The target is a GFA family protein from Alphaproteobacteria: MPKGSCLCGAVRFTIDAEIAEATACHCSQCRKQTGHFLVDCEVPRKALSVTGDVTWFRSSRKVRRGFCATCGSVLFWDPVIDTDWTAVAMGAIDAPTGARLTRHIYTSQKGDYYRIPEDEEQEAFPPC

The starting antibody Fv, numbered sequentially along its heavy (H:) and light (L:) chains, is: VH: QVQLVQSGAEVKKPGASVKVSCKASGYIFTDYYMSWVRQAPGQGLEWMGVIFDDGNTKYAQKLQGRVTMTTDTSTSTAYMELRSLRSDDTAVYYCARKTHRKMDVWGQGTTVTVSS VL: DIQMTQSPSSLSASVGDRVTITCRASEDIFKAFSWYQQKPGKAPKLLIYAATNLQTGVPSRFSGSGSGTDFTLTISSLQPEDFATYYCQQYRKGITFGQGTKLEIK

Predicted complex (target, then binder):
Amino acid sequence: MPKGSCLCGAVRFTIDAEIAEATACHCSQCRKQTGHFLVDCEVPRKALSVTGDVTWFRSSRKVRRGFCATCGSVLFWDPVIDTDWTAVAMGAIDAPTGARLTRHIYTSQKGDYYRIPEDEEQEAFPPC
Amino acid sequence: QVQLVQSGAEVKKPGASVKVSCKASGYIFTDYYMSWVRQAPGQGLEWMGVIFDDGNTKYAQKLQGRVTMTTDTSTSTAYMELRSLRSDDTAVYYCARKTHRKMDVWGQGTTVTVSS
Amino acid sequence: DIQMTQSPSSLSASVGDRVTITCRASEDIFKAFSWYQQKPGKAPKLLIYAATNLQTGVPSRFSGSGSGTDFTLTISSLQPEDFATYYCQQYRKGITFGQGTKLEIK
Repeated sequence: MPKGSCLCGAVRFTIDAEIAEATACHCSQCRKQTGHFLVDCEVPRKALSVTGDVTWFRSSRKVRRGFCATCGSVLFWDPVIDTDWTAVAMGAIDAPTGARLTRHIYTSQKGDYYRIPEDEEQEAFPPC
Repeated sequence: QVQLVQSGAEVKKPGASVKVSCKASGYIFTDYYMSWVRQAPGQGLEWMGVIFDDGNTKYAQKLQGRVTMTTDTSTSTAYMELRSLRSDDTAVYYCARKTHRKMDVWGQGTTVTVSS
Repeated sequence: DIQMTQSPSSLSASVGDRVTITCRASEDIFKAFSWYQQKPGKAPKLLIYAATNLQTGVPSRFSGSGSGTDFTLTISSLQPEDFATYYCQQYRKGITFGQGTKLEIK
């Protein structure tokens, strides 16, 4: 069962589900919050168990972003609609994750200072 | 209470265009995407494309160049226009409310008949 | 394009039977997969999303399983109102439907 935490350990979580696929989001909000791009996996909300206090930033009408106010770790990307799912930052999950990064979305908003491997799937826009 | 209500049946000649409307109610229109799916008589479902909440679109490759999807957020209405109609475009055309996991609410369908 | 192949194309079954419909994707779609039911003259109705999740309001006799390339819809005890055509659908890369499976009740 995958588990993880923020850097300081004040927020901890478990995921009662298999994670197999991760997605990199290159949109400007994800880049500004993380300092690069956000790699996350989508999990059933009922599979995610969290202890400790998560601080939430409502970055748009449709999205709130969870982080640890003590250490700044980015933890969750949380939709306001379609609420039976949420997303967990891959960097907060302890190895082994069992997951692969399989695609990149919002590459039209990608930072100019890095490359995406040519053999990895890219979408310029939101996923379908 | 969530509803998608489509415009009425259309009869067109080959070479013409058709524009089908889909009026949404009972939810915040800009929270969702709109997808269009068609079904030729006696055939299966064929995805046509999606318009995202920011106005970007993605179309099925087969229809690229002939289809335009738009929205009017002030009236909560989505539109699909198909140009250069052929007889094999005869179908029932559906709008469907979409998130990236679901097409969970569908319009009643609009029959478009293309015949000479 | 990702091809979705359903099996069987049609089947007949009796009320109370356990029915299984399968769908195979031409490439790995993980769990980006849904099942729809369509009755004659009606719009499709979402049954299962993310391969295994039952949509709100859908009876618990419907279940979905699978990941990767092979997916299954199961009806544990067939009811008369389950007479319909069933479509699988992938949403990993664009959207593609299977050709449909017509379920006839005998």

Every structure and outcome here is computed, and none rests on a binding measurement.

## Two charges made neutral

What do H:Asp31Asn and H:Lys58Asn do to the starting design, our first baseline? They are predicted to weaken binding. H:Asp31 forms a salt bridge with the target's Arg61, and H:Lys58 with its Glu123 (unprefixed residues are always the target's). Neutral asparagines keep some packing but lose both bridges, the likely cost. The baseline stays, as it does whenever a variant fails to beat it.

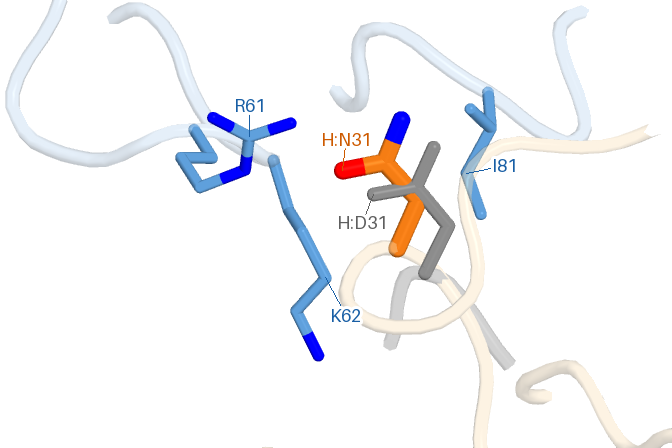
H:Asp31Asn beside Arg61, Lys62 and Ile81, with the old side chain gray, the new one orange and the target blue. The close-ups each come from a single predicted structure, whose polar contacts are dashed; the discussion ignores those that don't recur across predictions.

## Rings and an amide

How do H:Tyr32Phe, H:Lys98His and L:Gly94Asn fare? Predicted affinity hardly moves. Phenylalanine lies against Ile81 as tyrosine does, suggesting that the hydroxyl is dispensable. H:His98 still touches Cys128 but loses the hydrogen bond to its backbone, while L:Asn94 only grazes that residue.

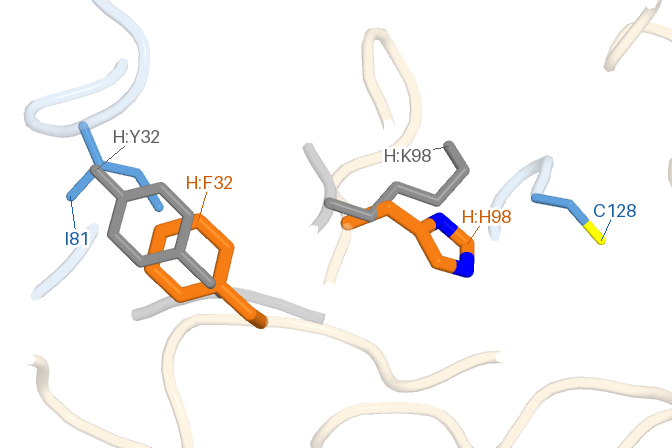
H:Lys98His and H:Tyr32Phe with Ile81 and Cys128.

## Three polar side chains

What follows from H:Thr30Arg, H:Asn56Val and L:Tyr49Phe? The modelled interaction gets weaker. H:Arg30 puts a positive charge beside Arg61, and framework residue L:Phe49 lacks the hydroxyl that bonds to Asp84. Either could contribute, whereas H:Val56 preserves the contact with Phe125.

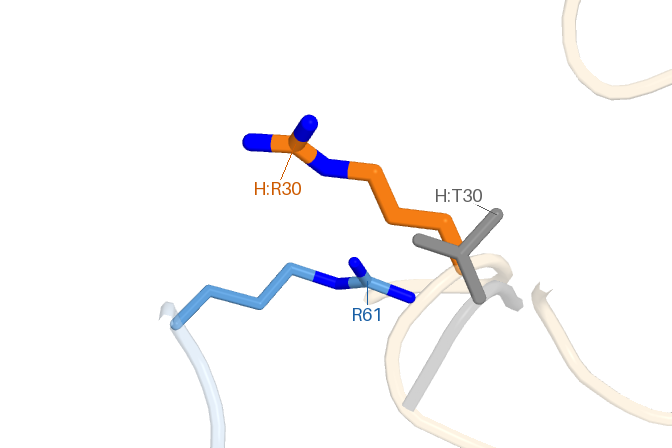
H:Thr30Arg next to Arg61.

## Smaller residues in two loops

Can the binder take H:Arg101Gly with L:Phe30Leu? This pair is predicted to impair binding. In CDR-H3, H:Arg101 pairs with Glu42 and rests against Trp85. Glycine gives up both for a backbone hydrogen bond to Cys128. Since L:Leu30 still meets Glu21, the missing arginine is the likelier cause.

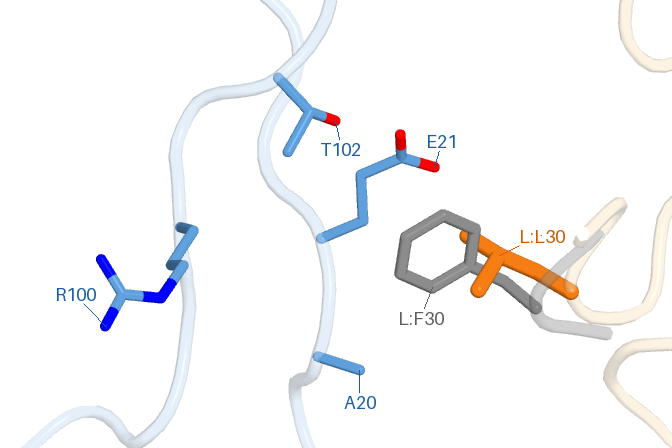
L:Phe30Leu among Ala20, Glu21, Arg100 and Thr102.

## Neighbors in CDR-H3

What about H:Thr99Gly with H:His100Thr? Predicted affinity increases, and this variant becomes the baseline. Position 99 loses its hydrogen bond to Asp82, and H:Lys102 its salt bridge there. But where histidine touches Pro127, H:Thr100 nestles against Ile81 and Trp85 and hydrogen-bonds to Asp82 and Trp85. Glycine's flexibility may let threonine settle into this partly polar, partly greasy site.

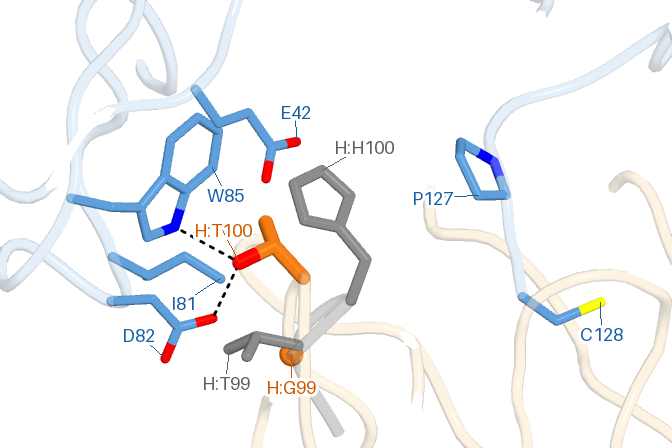
H:His100Thr and H:Thr99Gly near Ile81, Asp82, Trp85 and Pro127.

## A shift in charge

What happens with H:Asn56Glu and L:Arg92Gln? Predicted affinity decreases sharply. The model cannot place the binder reliably, so only the old contacts offer clues. L:Arg92 in CDR-L3 bridges both Glu21 and Glu121, which neutral glutamine cannot do. Putting an acid where H:Asn56 meets Phe125 may add to the damage.

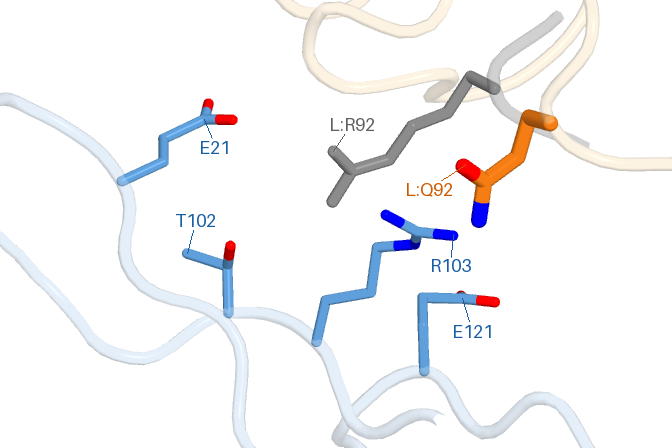
L:Arg92Gln with Glu21, Thr102, Arg103 and Glu121.

## Charges in place of aromatics

Do H:Tyr32Arg and H:Phe52Glu suit this surface? They are predicted to be very harmful. H:Arg32 leaves Ile81 for Asp82, and H:Glu52 scarcely reaches Pro126, where phenylalanine covers both it and Phe125. Neighboring packing fades too. These nonpolar patches probably offer charged groups little in return for shedding water.

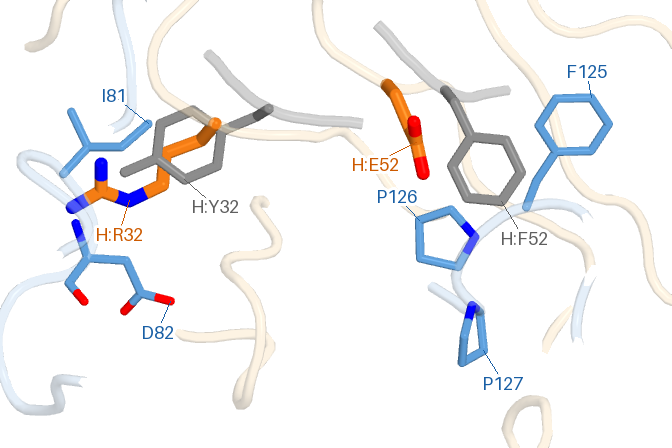
H:Phe52Glu and H:Tyr32Arg around Ile81, Asp82, Phe125 and Pro126.

## Modest light-chain changes

Where do L:Phe30Tyr, L:Ala32Ser and L:Ile95Val lead? The modelled interaction gets stronger, and all three enter the baseline. L:Tyr30 stays on Glu21 and trades Thr102 for Ala20, L:Ser32 has no lasting contact, and L:Val95 draws back from Cys128. These contacts do not explain the gain.

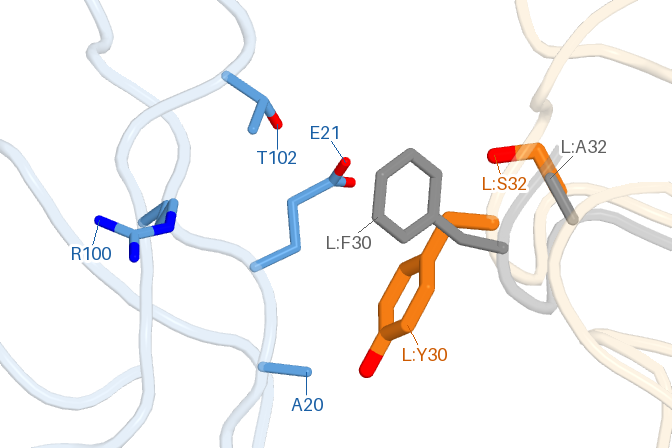
L:Phe30Tyr and L:Ala32Ser near Ala20, Glu21 and Thr102.

## An amide and an arginine

Is anything gained from H:Asp31Asn with H:Thr100Arg? No, they are predicted to weaken binding. H:Arg100 finds a salt bridge with Glu42 and reaches Trp77 and Pro79, but abandons threonine's fit against Ile81 and Trp85. H:Asn31 reduces the Arg61 salt bridge to a hydrogen bond. The new bridge apparently cannot repay these losses.

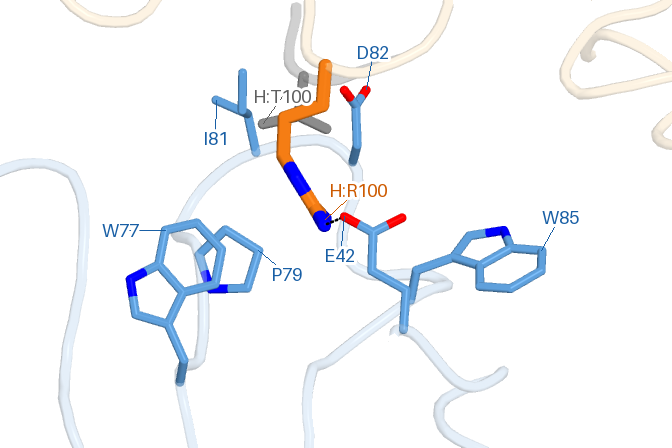
H:Thr100Arg with Glu42, Trp77, Pro79, Asp82 and Trp85.

## An aromatic from each chain

How does the binder respond to H:Phe29Leu and L:Tyr91Arg? Predicted affinity decreases. Unlike tyrosine, L:Arg91 sits against Cys128 and hydrogen-bonds to its backbone, yet H:Asp53 loses packing with Lys62, and H:Thr100 with Ile81. Position 29 has no steady target contact with either residue, so any effect there is presumably indirect, perhaps through the shape of CDR-H1.

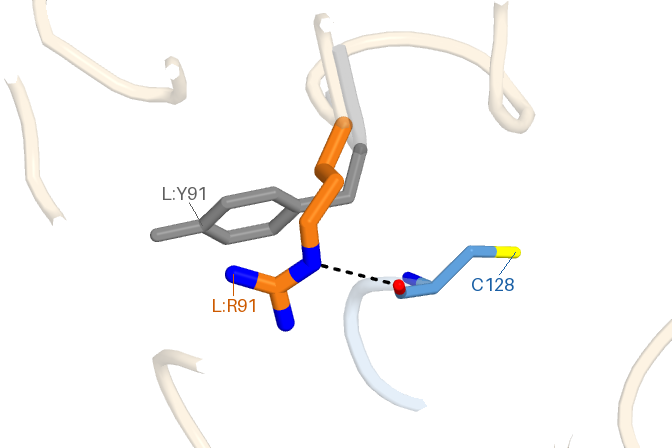
L:Tyr91Arg beside Cys128.

## CDR-H1 and CDR-H2 together

What does H:Thr30Arg do alongside H:Phe52Thr? The pair is predicted to be harmless, with no real gain. H:Arg30 keeps a backbone hydrogen bond to Arg61 despite their like charges. H:Thr52 holds Phe125 and touches Pro127 instead of Pro126, so an uncharged side chain may suffice here without a ring.

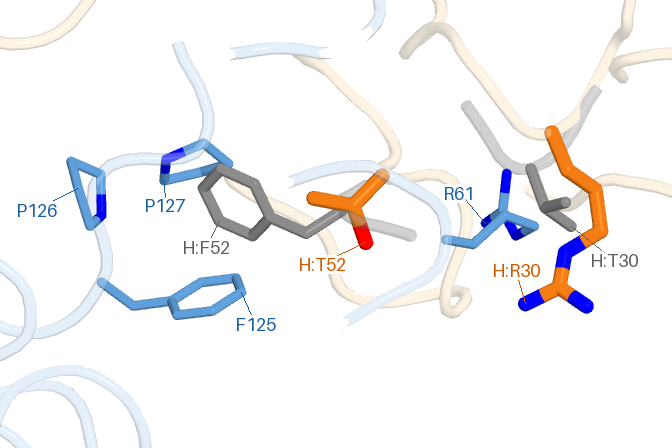
H:Thr30Arg and H:Phe52Thr with Arg61, Phe125, Pro126 and Pro127.

## Two tyrosines

Do H:Tyr33Asn and L:Tyr30Phe matter? The modelled interaction stays about the same. H:Asn33 lets go of Pro126, while L:Phe30 keeps Glu21 and returns from Ala20 to Thr102. Unless the effects cancel, neither tyrosine is essential.

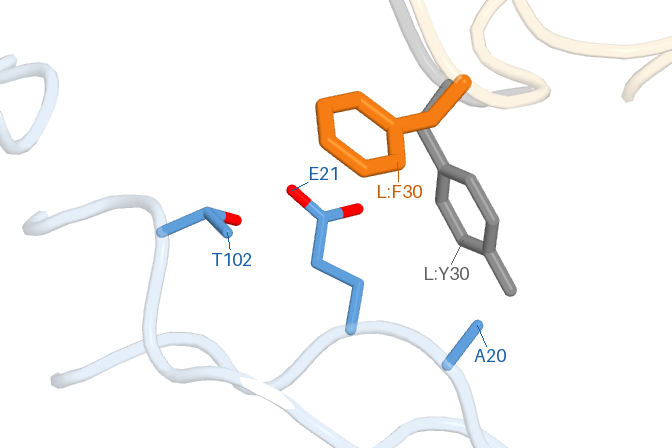
L:Tyr30Phe among Ala20, Glu21 and Thr102.

## Around Asp84

What comes of H:Lys102Arg, L:Phe33Leu and L:Asn53Asp? They are predicted to impair binding. H:Arg102 bridges Asp82 and Asp84, where lysine only brushes Asp82. However, L:Asp53 brings a negative charge close to Asp84, and L:Leu33, away from the target, could disturb its own loop. The blame cannot be pinned on one substitution.

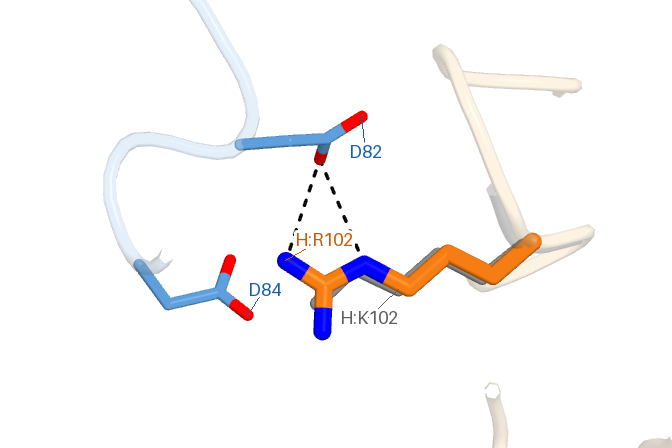
H:Lys102Arg with Asp82 and Asp84.

## Revisiting CDR-H3

And if H:Lys102Arg comes with H:Thr100His and L:Val95Ile? The modelled interaction gets weaker. The two new salt bridges form again, but H:His100 loses Trp85 and the side-chain hydrogen bond to Asp82. L:Ile95, like valine, only skims Cys128. Threonine's fit seems to matter more, though arginine at 102 may carry a cost of its own.

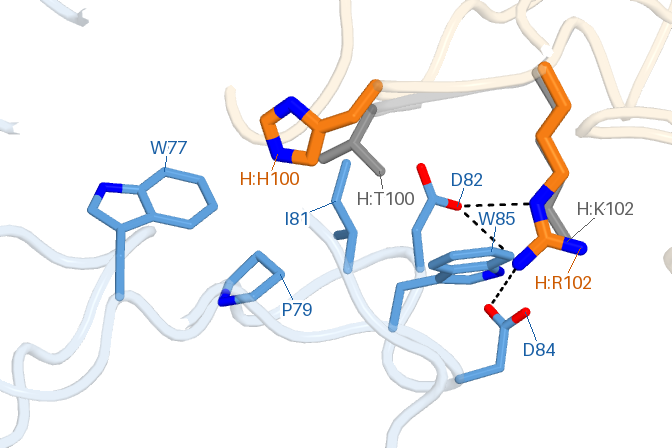
H:Thr100His and H:Lys102Arg near Ile81, Asp82, Asp84 and Trp85.

## Three separate sites

What should we expect from H:Thr30Asp, L:Tyr49His and L:Gly94Trp? Predicted affinity decreases steeply. Despite its complementary charge, H:Asp30 loses threonine's hydrogen bonds to Arg61. L:His49 still bonds to Asp84 but no longer lies against it, and bulky L:Trp94 hardly meets Cys128. H:Asp31 and H:Thr100 both slip off Ile81, suggesting a wider disturbance.

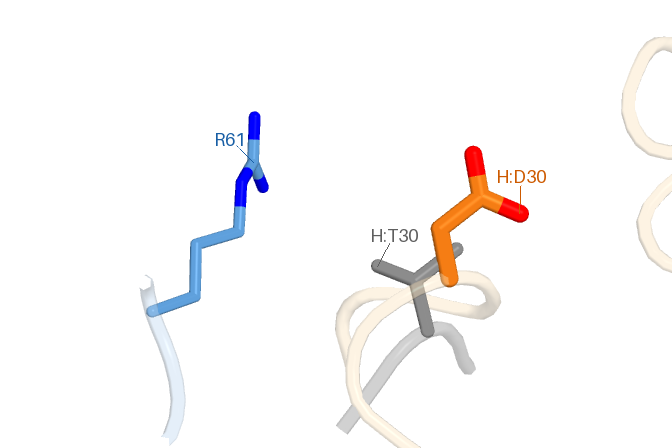
H:Thr30Asp next to Arg61.

## More hydrophobic bulk

How do H:Gly99Leu and L:Asn53Phe perform? They are predicted to be harmful. Both add contact where there was little: leucine with Ile81 and Asp82, phenylalanine with Pro44, Asp84 and Trp85. But H:Thr100 loses Ile81 and its backbone hydrogen bond to Asp82, so the added bulk plausibly displaces a better interaction.

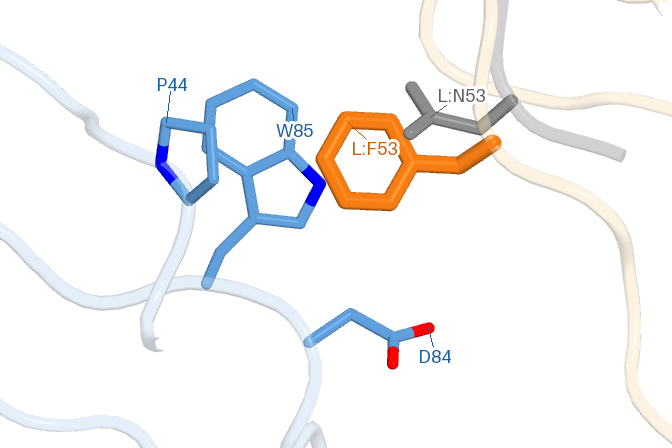
L:Asn53Phe with Pro44, Asp84 and Trp85.

## Position 91 with another partner

What if L:Tyr91Arg is paired with H:Asp54Glu? This is predicted to improve binding, and both join the baseline. L:Arg91 again hydrogen-bonds to the backbone of Cys128, the target's last residue, and this time H:Thr100 keeps Ile81. H:Glu54, like aspartate, has no steady target contact. The contrast suggests that H:Phe29Leu hurt the earlier pairing, although an indirect benefit from H:Glu54 is also possible.

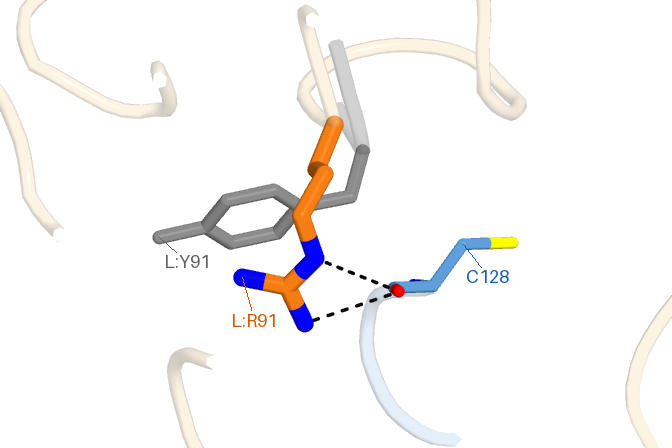
L:Tyr91Arg against Cys128.

## What the target asks of a binder

The best design carries H:Asp54Glu, H:Thr99Gly, H:His100Thr, L:Phe30Tyr, L:Ala32Ser, L:Tyr91Arg and L:Ile95Val. It has a confidently modelled interface and is predicted to bind far more strongly than the start.

Its sequence is: VH: QVQLVQSGAEVKKPGASVKVSCKASGYIFTDYYMSWVRQAPGQGLEWMGVIFDEGNTKYAQKLQGRVTMTTDTSTSTAYMELRSLRSDDTAVYYCARKGTRKMDVWGQGTTVTVSS VL: DIQMTQSPSSLSASVGDRVTITCRASEDIYKSFSWYQQKPGKAPKLLIYAATNLQTGVPSRFSGSGSGTDFTLTISSLQPEDFATYYCQQRRKGVTFGQGTKLEIK

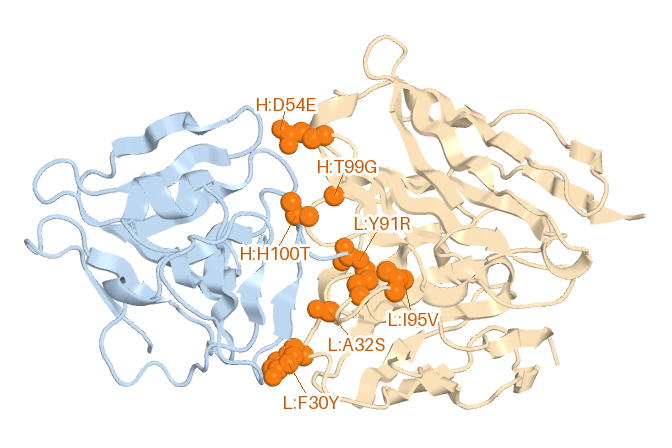
The whole final complex, with the target pale blue, the binder pale orange and the changed side chains as orange spheres.

Because substitutions come in groups, each position's role is an inference. At Ile81, Asp82 and Trp85, the predictions favor a small hydrogen-bonding residue, H:Thr100, with glycine before it. They favor keeping matched charges: H:Asp31 for Arg61, H:Lys58 for Glu123, H:Arg101 for Glu42 and Asp84, and L:Arg92 for Glu21 and Glu121. They also lean toward an aromatic at H:32 for Ile81, an uncharged residue at H:52 for Phe125 and its neighboring prolines, L:Tyr49 for Asp84 and, more tentatively, L:Arg91 for Cys128.

They disfavor charges on the nonpolar patches, an acid beside Asp84, neutralizing the established salt bridges, and bulk that unseats H:Thr100. In these models, an added contact counts for little if it dislodges one that already fits.